Designing a minibinder against the CHC2 zinc finger from Alicyclobacillus

Target sequence: MGWVKIGEIAEQAGLQLTPVSRYRPDQVKADHCPFCGDIKGNLELNLDKDLFHCWACDSKGGVIAFYAKLHGLSDTEAKQKLYPHHRARKLHPAERLTTAQLQEIGFQSLHRHQTKPARMSHAEWAAYRTRQLDWIWQTWCEHVQAEQEIERRLARLFATQEQHPHTLQSVNEHWMKEA

Starting binder: GNEFLRRQLERELRRLELYERLLEEQKEKELKEVEGDPEKRKDLEEFFENVEKALRELMEDVREMIRKA

Predicted structure:
Amino acid sequence: MGWVKIGEIAEQAGLQLTPVSRYRPDQVKADHCPFCGDIKGNLELNLDKDLFHCWACDSKGGVIAFYAKLHGLSDTEAKQKLYPHHRARKLHPAERLTTAQLQEIGFQSLHRHQTKPARMSHAEWAAYRTRQLDWIWQTWCEHVQAEQEIERRLARLFATQEQHPHTLQSVNEHWMKEA
Amino acid sequence: GNEFLRRQLERELRRLELYERLLEEQKEKELKEVEGDPEKRKDLEEFFENVEKALRELMEDVREMIRKA
């Protein structure tokens, strides 16, 4: 079990918590969802199980996920801040990717099944994990480069055709809504 | 190859194809509005020709990226 309770994290973040029902004192709702801006009480926390779920934006998870989303951190970064007994180590760049960033390139998590096999040496294990992280980081870099290349060329297109600014503005507005 | 990169680039190409369609719709609207003014119509046609050329060049560059992915 974690040392940190989700209710404490929520209160430290300034969320106002009220019980959902008198029959379930362990289930609370927040005054707002900091992830989507909902103000209708859709962000609920279970204080006994240390879980959260916003029914408006479907954000959900445990203590680490909650802290990570609140602070714009990766799960690895959040874990280090919540459990400082483990000496902070220099993070690989891929370990700084948030869950949302990992999902953009088709990954769910860096660490779900990463326990060193008994037959593998620590050196072999470290090399294996580094290769996995290098591959994930390279995938992320290629993803970003492709987006930036396309974005940069569109921006150049708009900058060179200012004779009719309302024409492109209208197209851009419709395009952004459907994109 | 990088399958996730290829799929991302294919999505971006479809977004550019949408832009091309919206641009064509706006072109038809704008050219009709200046139908009675040959000088304004010519100026606007040159504007759309330049924008369309640049957009087609970008789309071809994206197709090349897809082929290399």

Every structure and binding outcome here is computed, with no affinity measurement behind it.

1. Problem: The starting binder is our reference, meaning the best design so far. What does p.Leu44Ile, in its second helix, do? Solution: Predicted affinity holds level, and the reference stays. Binder Leu44 rests against target His164, which isoleucine only grazes, while small contacts appear elsewhere. Close packing here seems dispensable. (Throughout, residues numbered above 100 are the target's, and the rest are the binder's.)

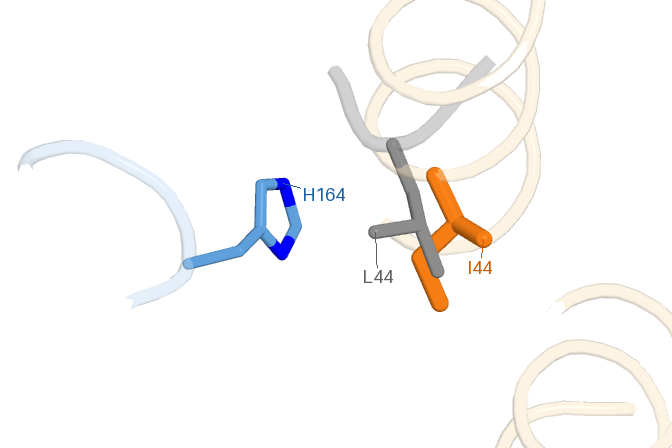
The replacement p.Leu44Ile beside target His164, with the old side chain gray, the new one orange and the target blue. Each close-up shows one of several predicted models, with close polar atoms joined by dashes; only those that persist from model to model count as bonds in the text.

2. Problem: How do p.Phe4Gly, p.Phe47Tyr and p.Leu58Asn fare together? Solution: The variant comes out behind in the prediction. In the reference, Phe4 covers Ile105 and Gly106, Phe47 lies among Gln161, His164, Thr167 and Leu168, and Leu58 meets Arg153 and Leu154. Losing nonpolar surface is a plausible cause, but the variant cannot be placed reliably, and no single replacement can be blamed.

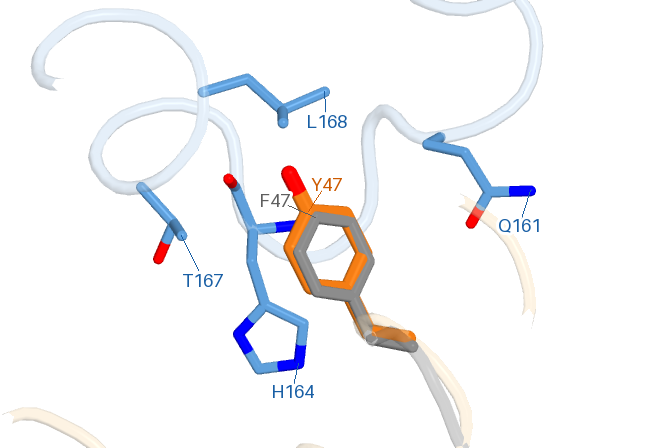
The replacement p.Phe47Tyr, overlaid on the reference pose, with target Gln161, His164, Thr167 and Leu168.

3. Problem: What about p.Leu5Arg, p.Tyr19Met and p.Phe47Thr? Solution: Together they are predicted to weaken binding. Leu5 normally touches Glu142, while Tyr19 sits against Phe158, Val171 and Trp175 and hydrogen-bonds to Asn172. No trustworthy pose emerges, so we can only infer that removing two aromatic rings and tyrosine's hydroxyl may be costly.

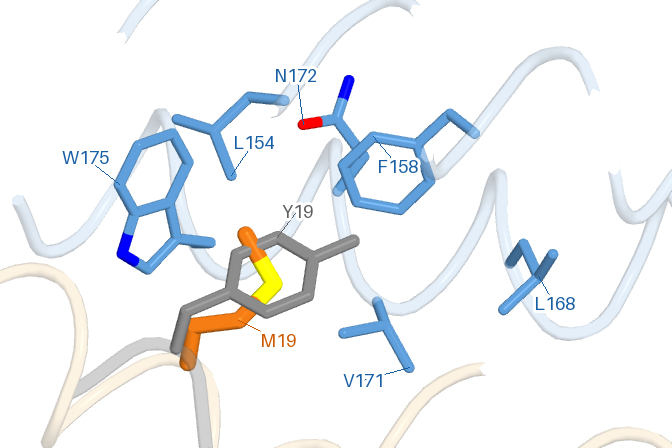
The replacement p.Tyr19Met with target Leu154, Phe158, Leu168, Val171, Asn172 and Trp175.

4. Problem: Does p.Ala54Lys, in helix 2, matter? Solution: The prediction hardly moves, and alanine stays. Both side chains touch Leu157, lysine presumably using its hydrocarbon stem while its charge finds no partner.

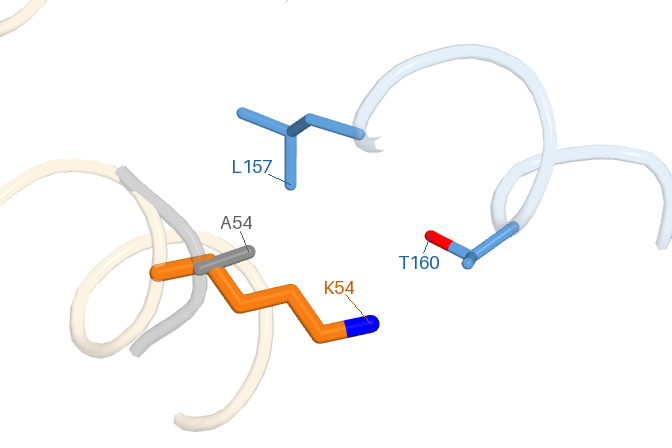
The replacement p.Ala54Lys near target Leu157 and Thr160.

5. Problem: What follows from p.Gln8Lys, in helix 1? Solution: Predicted affinity increases greatly, and this variant becomes the reference. Gln8 simply leans on His143. Lysine keeps that contact, adds a hydrogen bond to it and forms a salt bridge with Glu147. Nearby, Phe4 gains Glu104 and Leu5 gains Ala146. Giving an acidic target residue a positive partner probably explains much of the gain.

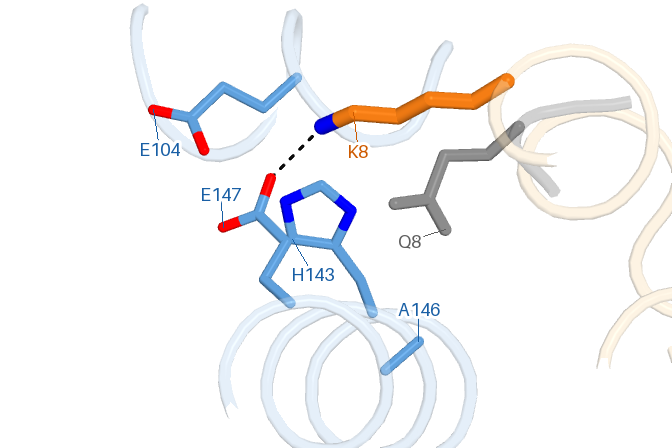
The replacement p.Gln8Lys with target Glu104, His143, Ala146 and Glu147.

6. Problem: Farther along helix 1, what does p.Gln26Val do? Solution: It is expected neither to help nor to hurt, and is not adopted. Glutamine hydrogen-bonds to the Thr167 backbone and touches Leu168 and Val171, whereas valine keeps only Leu168. That bond may be worth little, or shifts elsewhere, including a salt bridge from Glu57 to Arg153, may compensate.

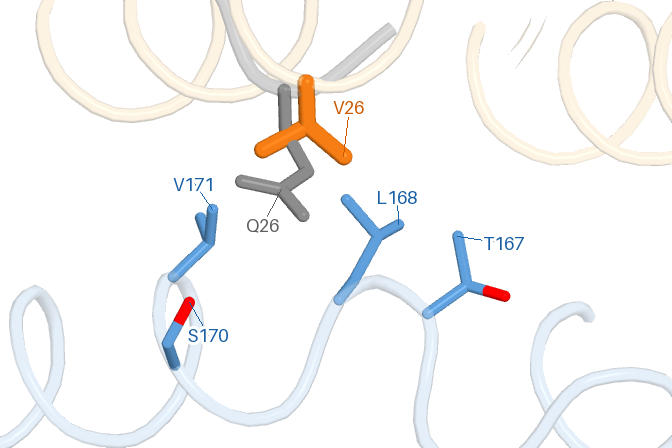
The replacement p.Gln26Val beside target Thr167, Leu168, Ser170 and Val171.

7. Problem: Where do p.Arg15Ala, p.Leu18Glu and p.Gln26Ala leave us? Solution: About level in the prediction, with the same reference. Ala15 retains packing and a backbone hydrogen bond with Trp175 but loses Ala179. Glu18 gives up leucine's contacts with Trp175 and Glu178, and Ala26 only brushes Leu168 and Val171. The original side chains appear to contribute little overall.

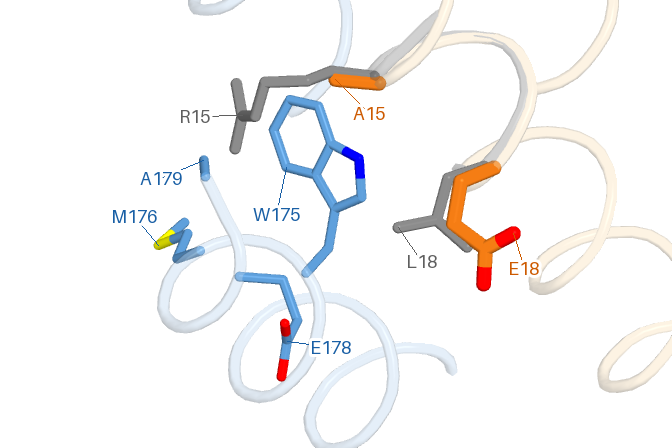
The replacements p.Arg15Ala and p.Leu18Glu with target Trp175, Met176, Glu178 and Ala179.

8. Problem: What happens with p.Gln26Val, p.Ala54Val and p.Leu58Phe? Solution: The variant comes out ahead in the prediction, and all three replacements enter the reference. Val26 trades glutamine's hydrogen bond for packing against Thr167. Val54 reaches beyond Leu157 to Arg156 and Thr160, and Phe58 adds Ile150 to leucine's Arg153 and Leu154, although Lys8 loses its hydrogen bond to His143. Since p.Gln26Val alone is neutral, fuller nonpolar coverage by helix 2 is the likely reason, but neither replacement there is isolated.

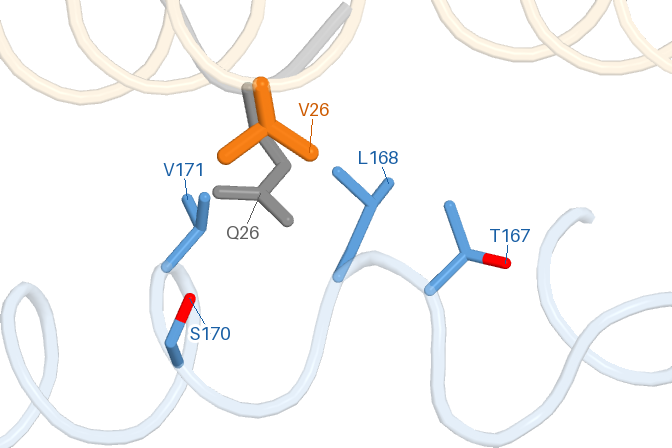
The replacement p.Gln26Val with target Thr167, Leu168, Ser170 and Val171.

9. Problem: How does p.Leu16Asp, in helix 1, fare? Solution: Predicted affinity decreases, so leucine stays. Either residue merely skims Trp175, so direct contacts do not explain the result. Aspartate favors helices less and may put a charge in nonpolar surroundings, which could account for Leu5 slipping from His143 and Val26 from Thr167.

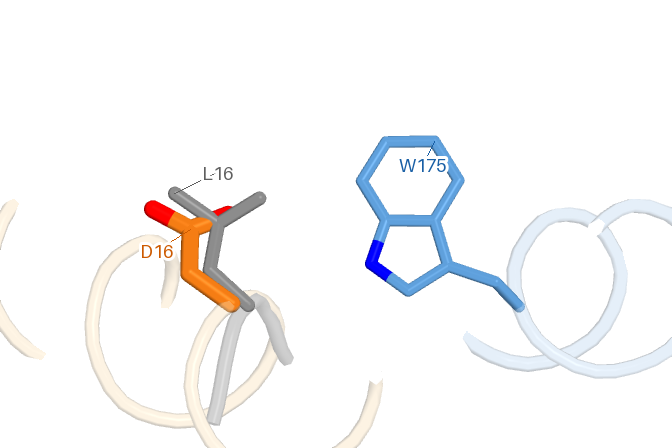
The replacement p.Leu16Asp near target Trp175.

10. Problem: What does p.Phe47Leu, in helix 2, change? Solution: Expected binding is much the same, and phenylalanine is retained. Leucine keeps His164 and Thr167 but loses Gln161 and Leu168, while Asp43 and Leu44 let go of His164. A smaller hydrophobic side chain apparently suffices.

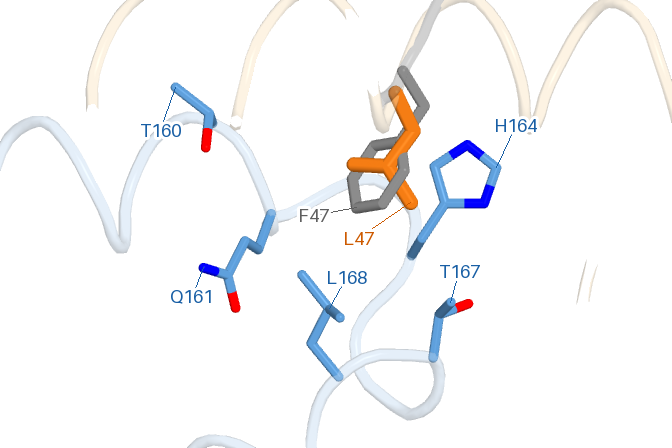
The replacement p.Phe47Leu among target Thr160, Gln161, His164, Thr167 and Leu168.

11. Problem: And p.Glu57Met, on the same helix? Solution: The prediction is a tie, leaving the reference in place. Glutamate's salt bridge with Arg156 disappears, and methionine finds no lasting contact. The bridge may be worth little because water competes for both charges.

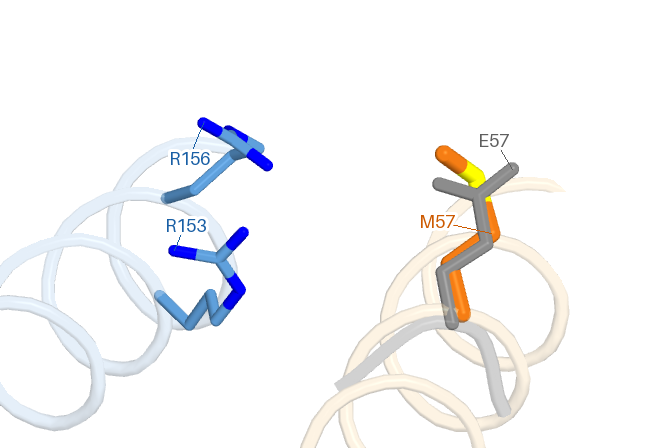
The replacement p.Glu57Met near target Arg153 and Arg156.

12. Problem: What comes of combining p.Arg15Phe, p.Phe47Leu and p.Phe58Ala? Solution: This variant is expected to be a far weaker binder, and its placement is uncertain. Since p.Phe47Leu alone is tolerated, suspicion falls on stripping the Phe58 ring from Ile150, Arg153 and Leu154, or on crowding Trp175 with Phe15. The replacements may also compound one another.

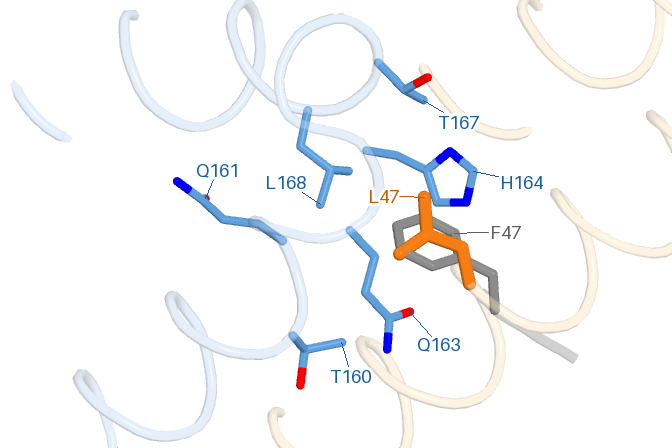
The replacement p.Phe47Leu with target Thr160, Gln161, Gln163, His164, Thr167 and Leu168.

13. Problem: Does p.Glu12Ile, in helix 1, make a difference? Solution: Predicted affinity is essentially unchanged, and glutamate stays. Both residues lie against Ile150, with minor contacts traded elsewhere. Glutamate's methylene groups may already supply the packing available here.

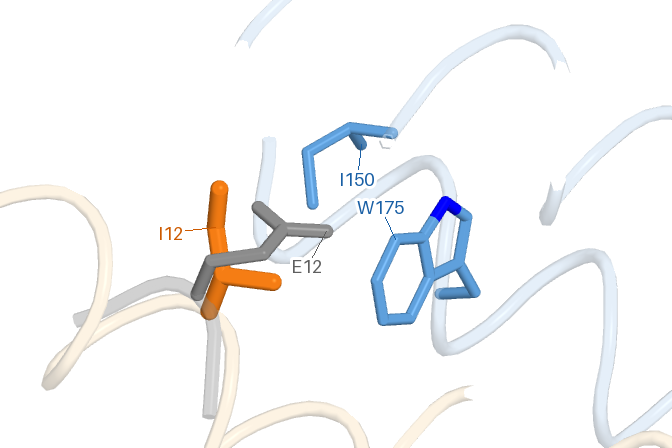
The replacement p.Glu12Ile with target Ile150 and Trp175.

14. Problem: What is the effect of p.Val26Ala? Solution: The variant draws level in the prediction and is not kept. Valine contacts Thr167, Leu168 and Val171, whereas alanine scarcely reaches the latter two. With glutamine, valine and alanine all tolerated, this position seems to bear little load.

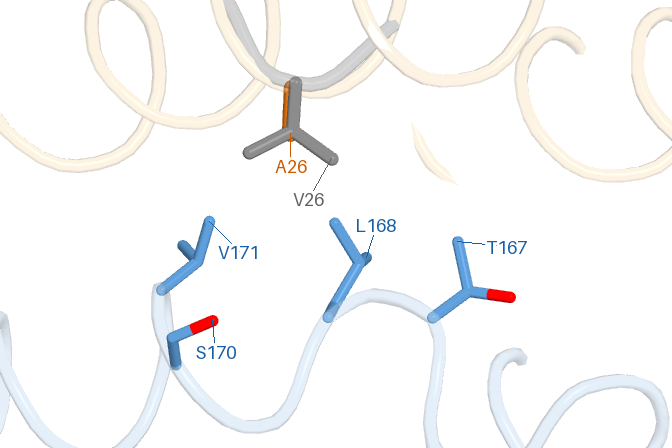
The replacement p.Val26Ala beside target Thr167, Leu168, Ser170 and Val171.

15. Problem: How about p.Glu30Gly, p.Phe48Glu and p.Glu57Tyr? Solution: The set is expected to hurt badly, and yields no dependable pose. In the reference, Glu30 and Phe48 both touch Thr167, and Glu57 pairs with Arg156. That pairing is dispensable in variant 11, so glycine loosening helix 1 or a charge displacing Phe48's ring seems likelier, though a cost from tyrosine is not excluded.

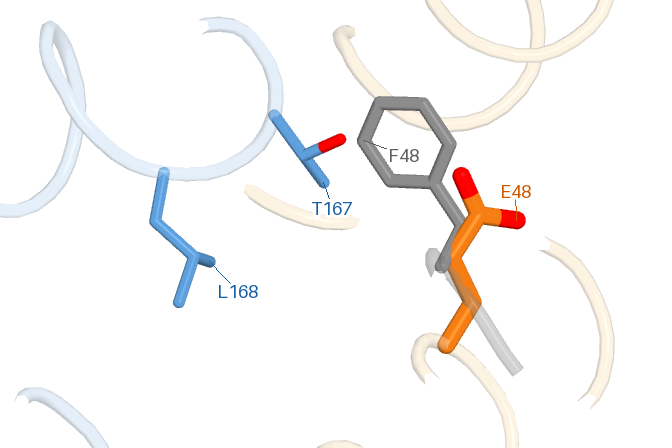
The replacement p.Phe48Glu near target Thr167 and Leu168.

16. Problem: What do p.Glu12Ile, p.Arg15Met and p.Glu28Ala, all in helix 1, do? Solution: Modelled binding stays similar, and the reference stands. Ile12 still meets Ile150, and position 28 has no steady target partner either way. Met15 keeps Trp175 and Ala179 and adds Glu178. Its backbone hydrogen bond to Trp175 survives, as with alanine, suggesting that arginine's charge is unnecessary.

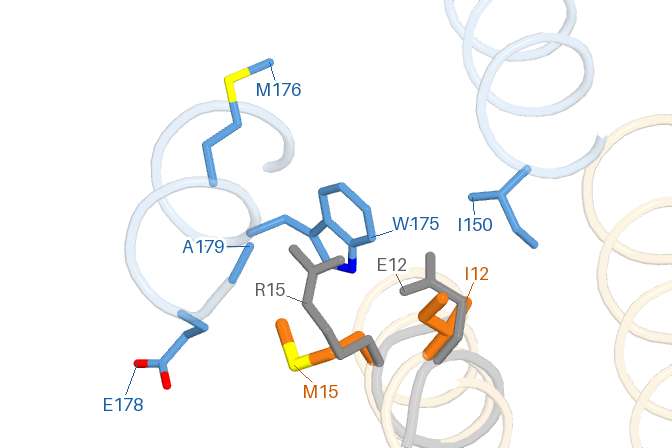
The replacements p.Arg15Met and p.Glu12Ile with target Ile150, Trp175, Met176, Glu178 and Ala179.

17. Problem: Where does p.Phe58Asp, in helix 2, land? Solution: It falls behind in the prediction and is dropped. Aspartate keeps contact with Arg153 but loses Ile150 and Leu154. A negative charge near that arginine apparently cannot make up for uncovering two hydrophobic residues.

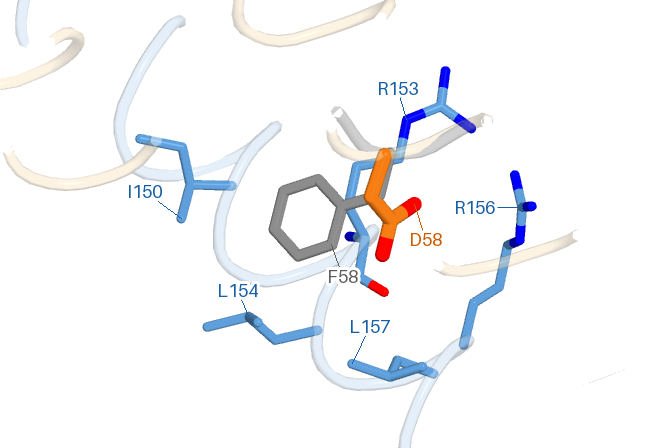
The replacement p.Phe58Asp among target Ile150, Arg153, Leu154, Arg156 and Leu157.

18. Problem: What does p.Phe4His, early in helix 1, bring? Solution: No clear change in predicted affinity, so phenylalanine remains. Histidine still covers Ile105 and Gly106, exchanges packing on Glu104 for a hydrogen bond to its backbone, and reaches His143. Either flat ring seems to suit this partly polar site.

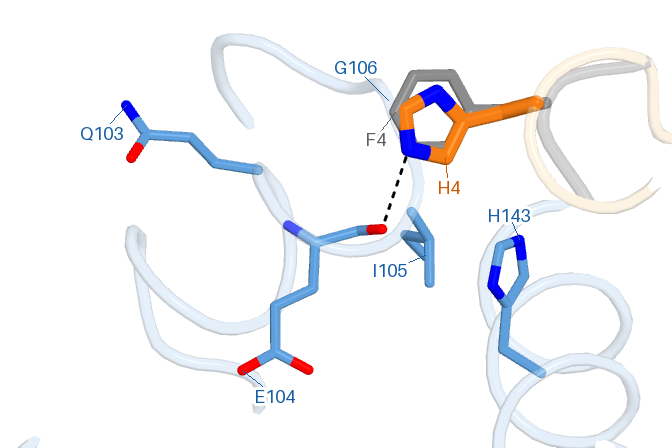
The replacement p.Phe4His with target Gln103, Glu104, Ile105, Gly106 and His143.

The best design overall is variant 8, which carries p.Gln8Lys, p.Gln26Val, p.Ala54Val and p.Leu58Phe. Its interface is modelled with confidence, and it is expected to be a far stronger binder than the starting design.

Final binder: GNEFLRRKLERELRRLELYERLLEEVKEKELKEVEGDPEKRKDLEEFFENVEKVLREFMEDVREMIRKA

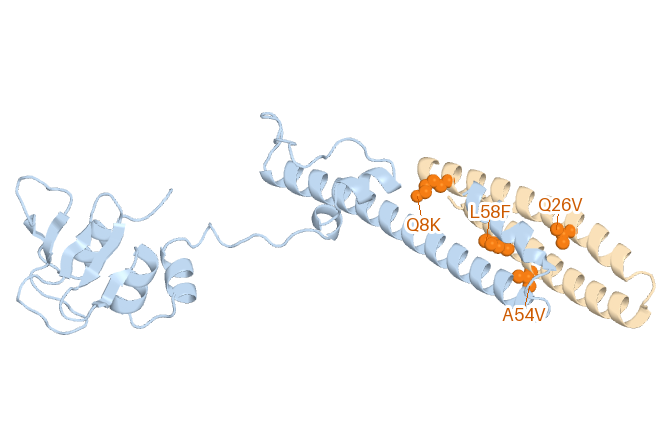
The final complex, with the target pale blue, the binder pale orange and the side chains that differ from the start as orange spheres.

What, then, does this target want? The predictions most clearly favor lysine at binder position 8, within reach of target Glu147. They also favor a large hydrophobic side chain at position 58, covering target Ile150 and Leu154, with phenylalanine there and valine at 54 coming out ahead as part of a set. Tyr19, Phe48 and a ring at position 4 are prudent to keep, although the evidence against losing them comes only from combined replacements. Position 47 accepts phenylalanine or leucine.

Positions 12, 15, 18, 26, 28, 44 and 57 allow some latitude, so a visible contact need not be an important one. The predictions disfavor aspartate at 16 or 58, and combinations that exchange the interface's aromatic rings for small or polar side chains.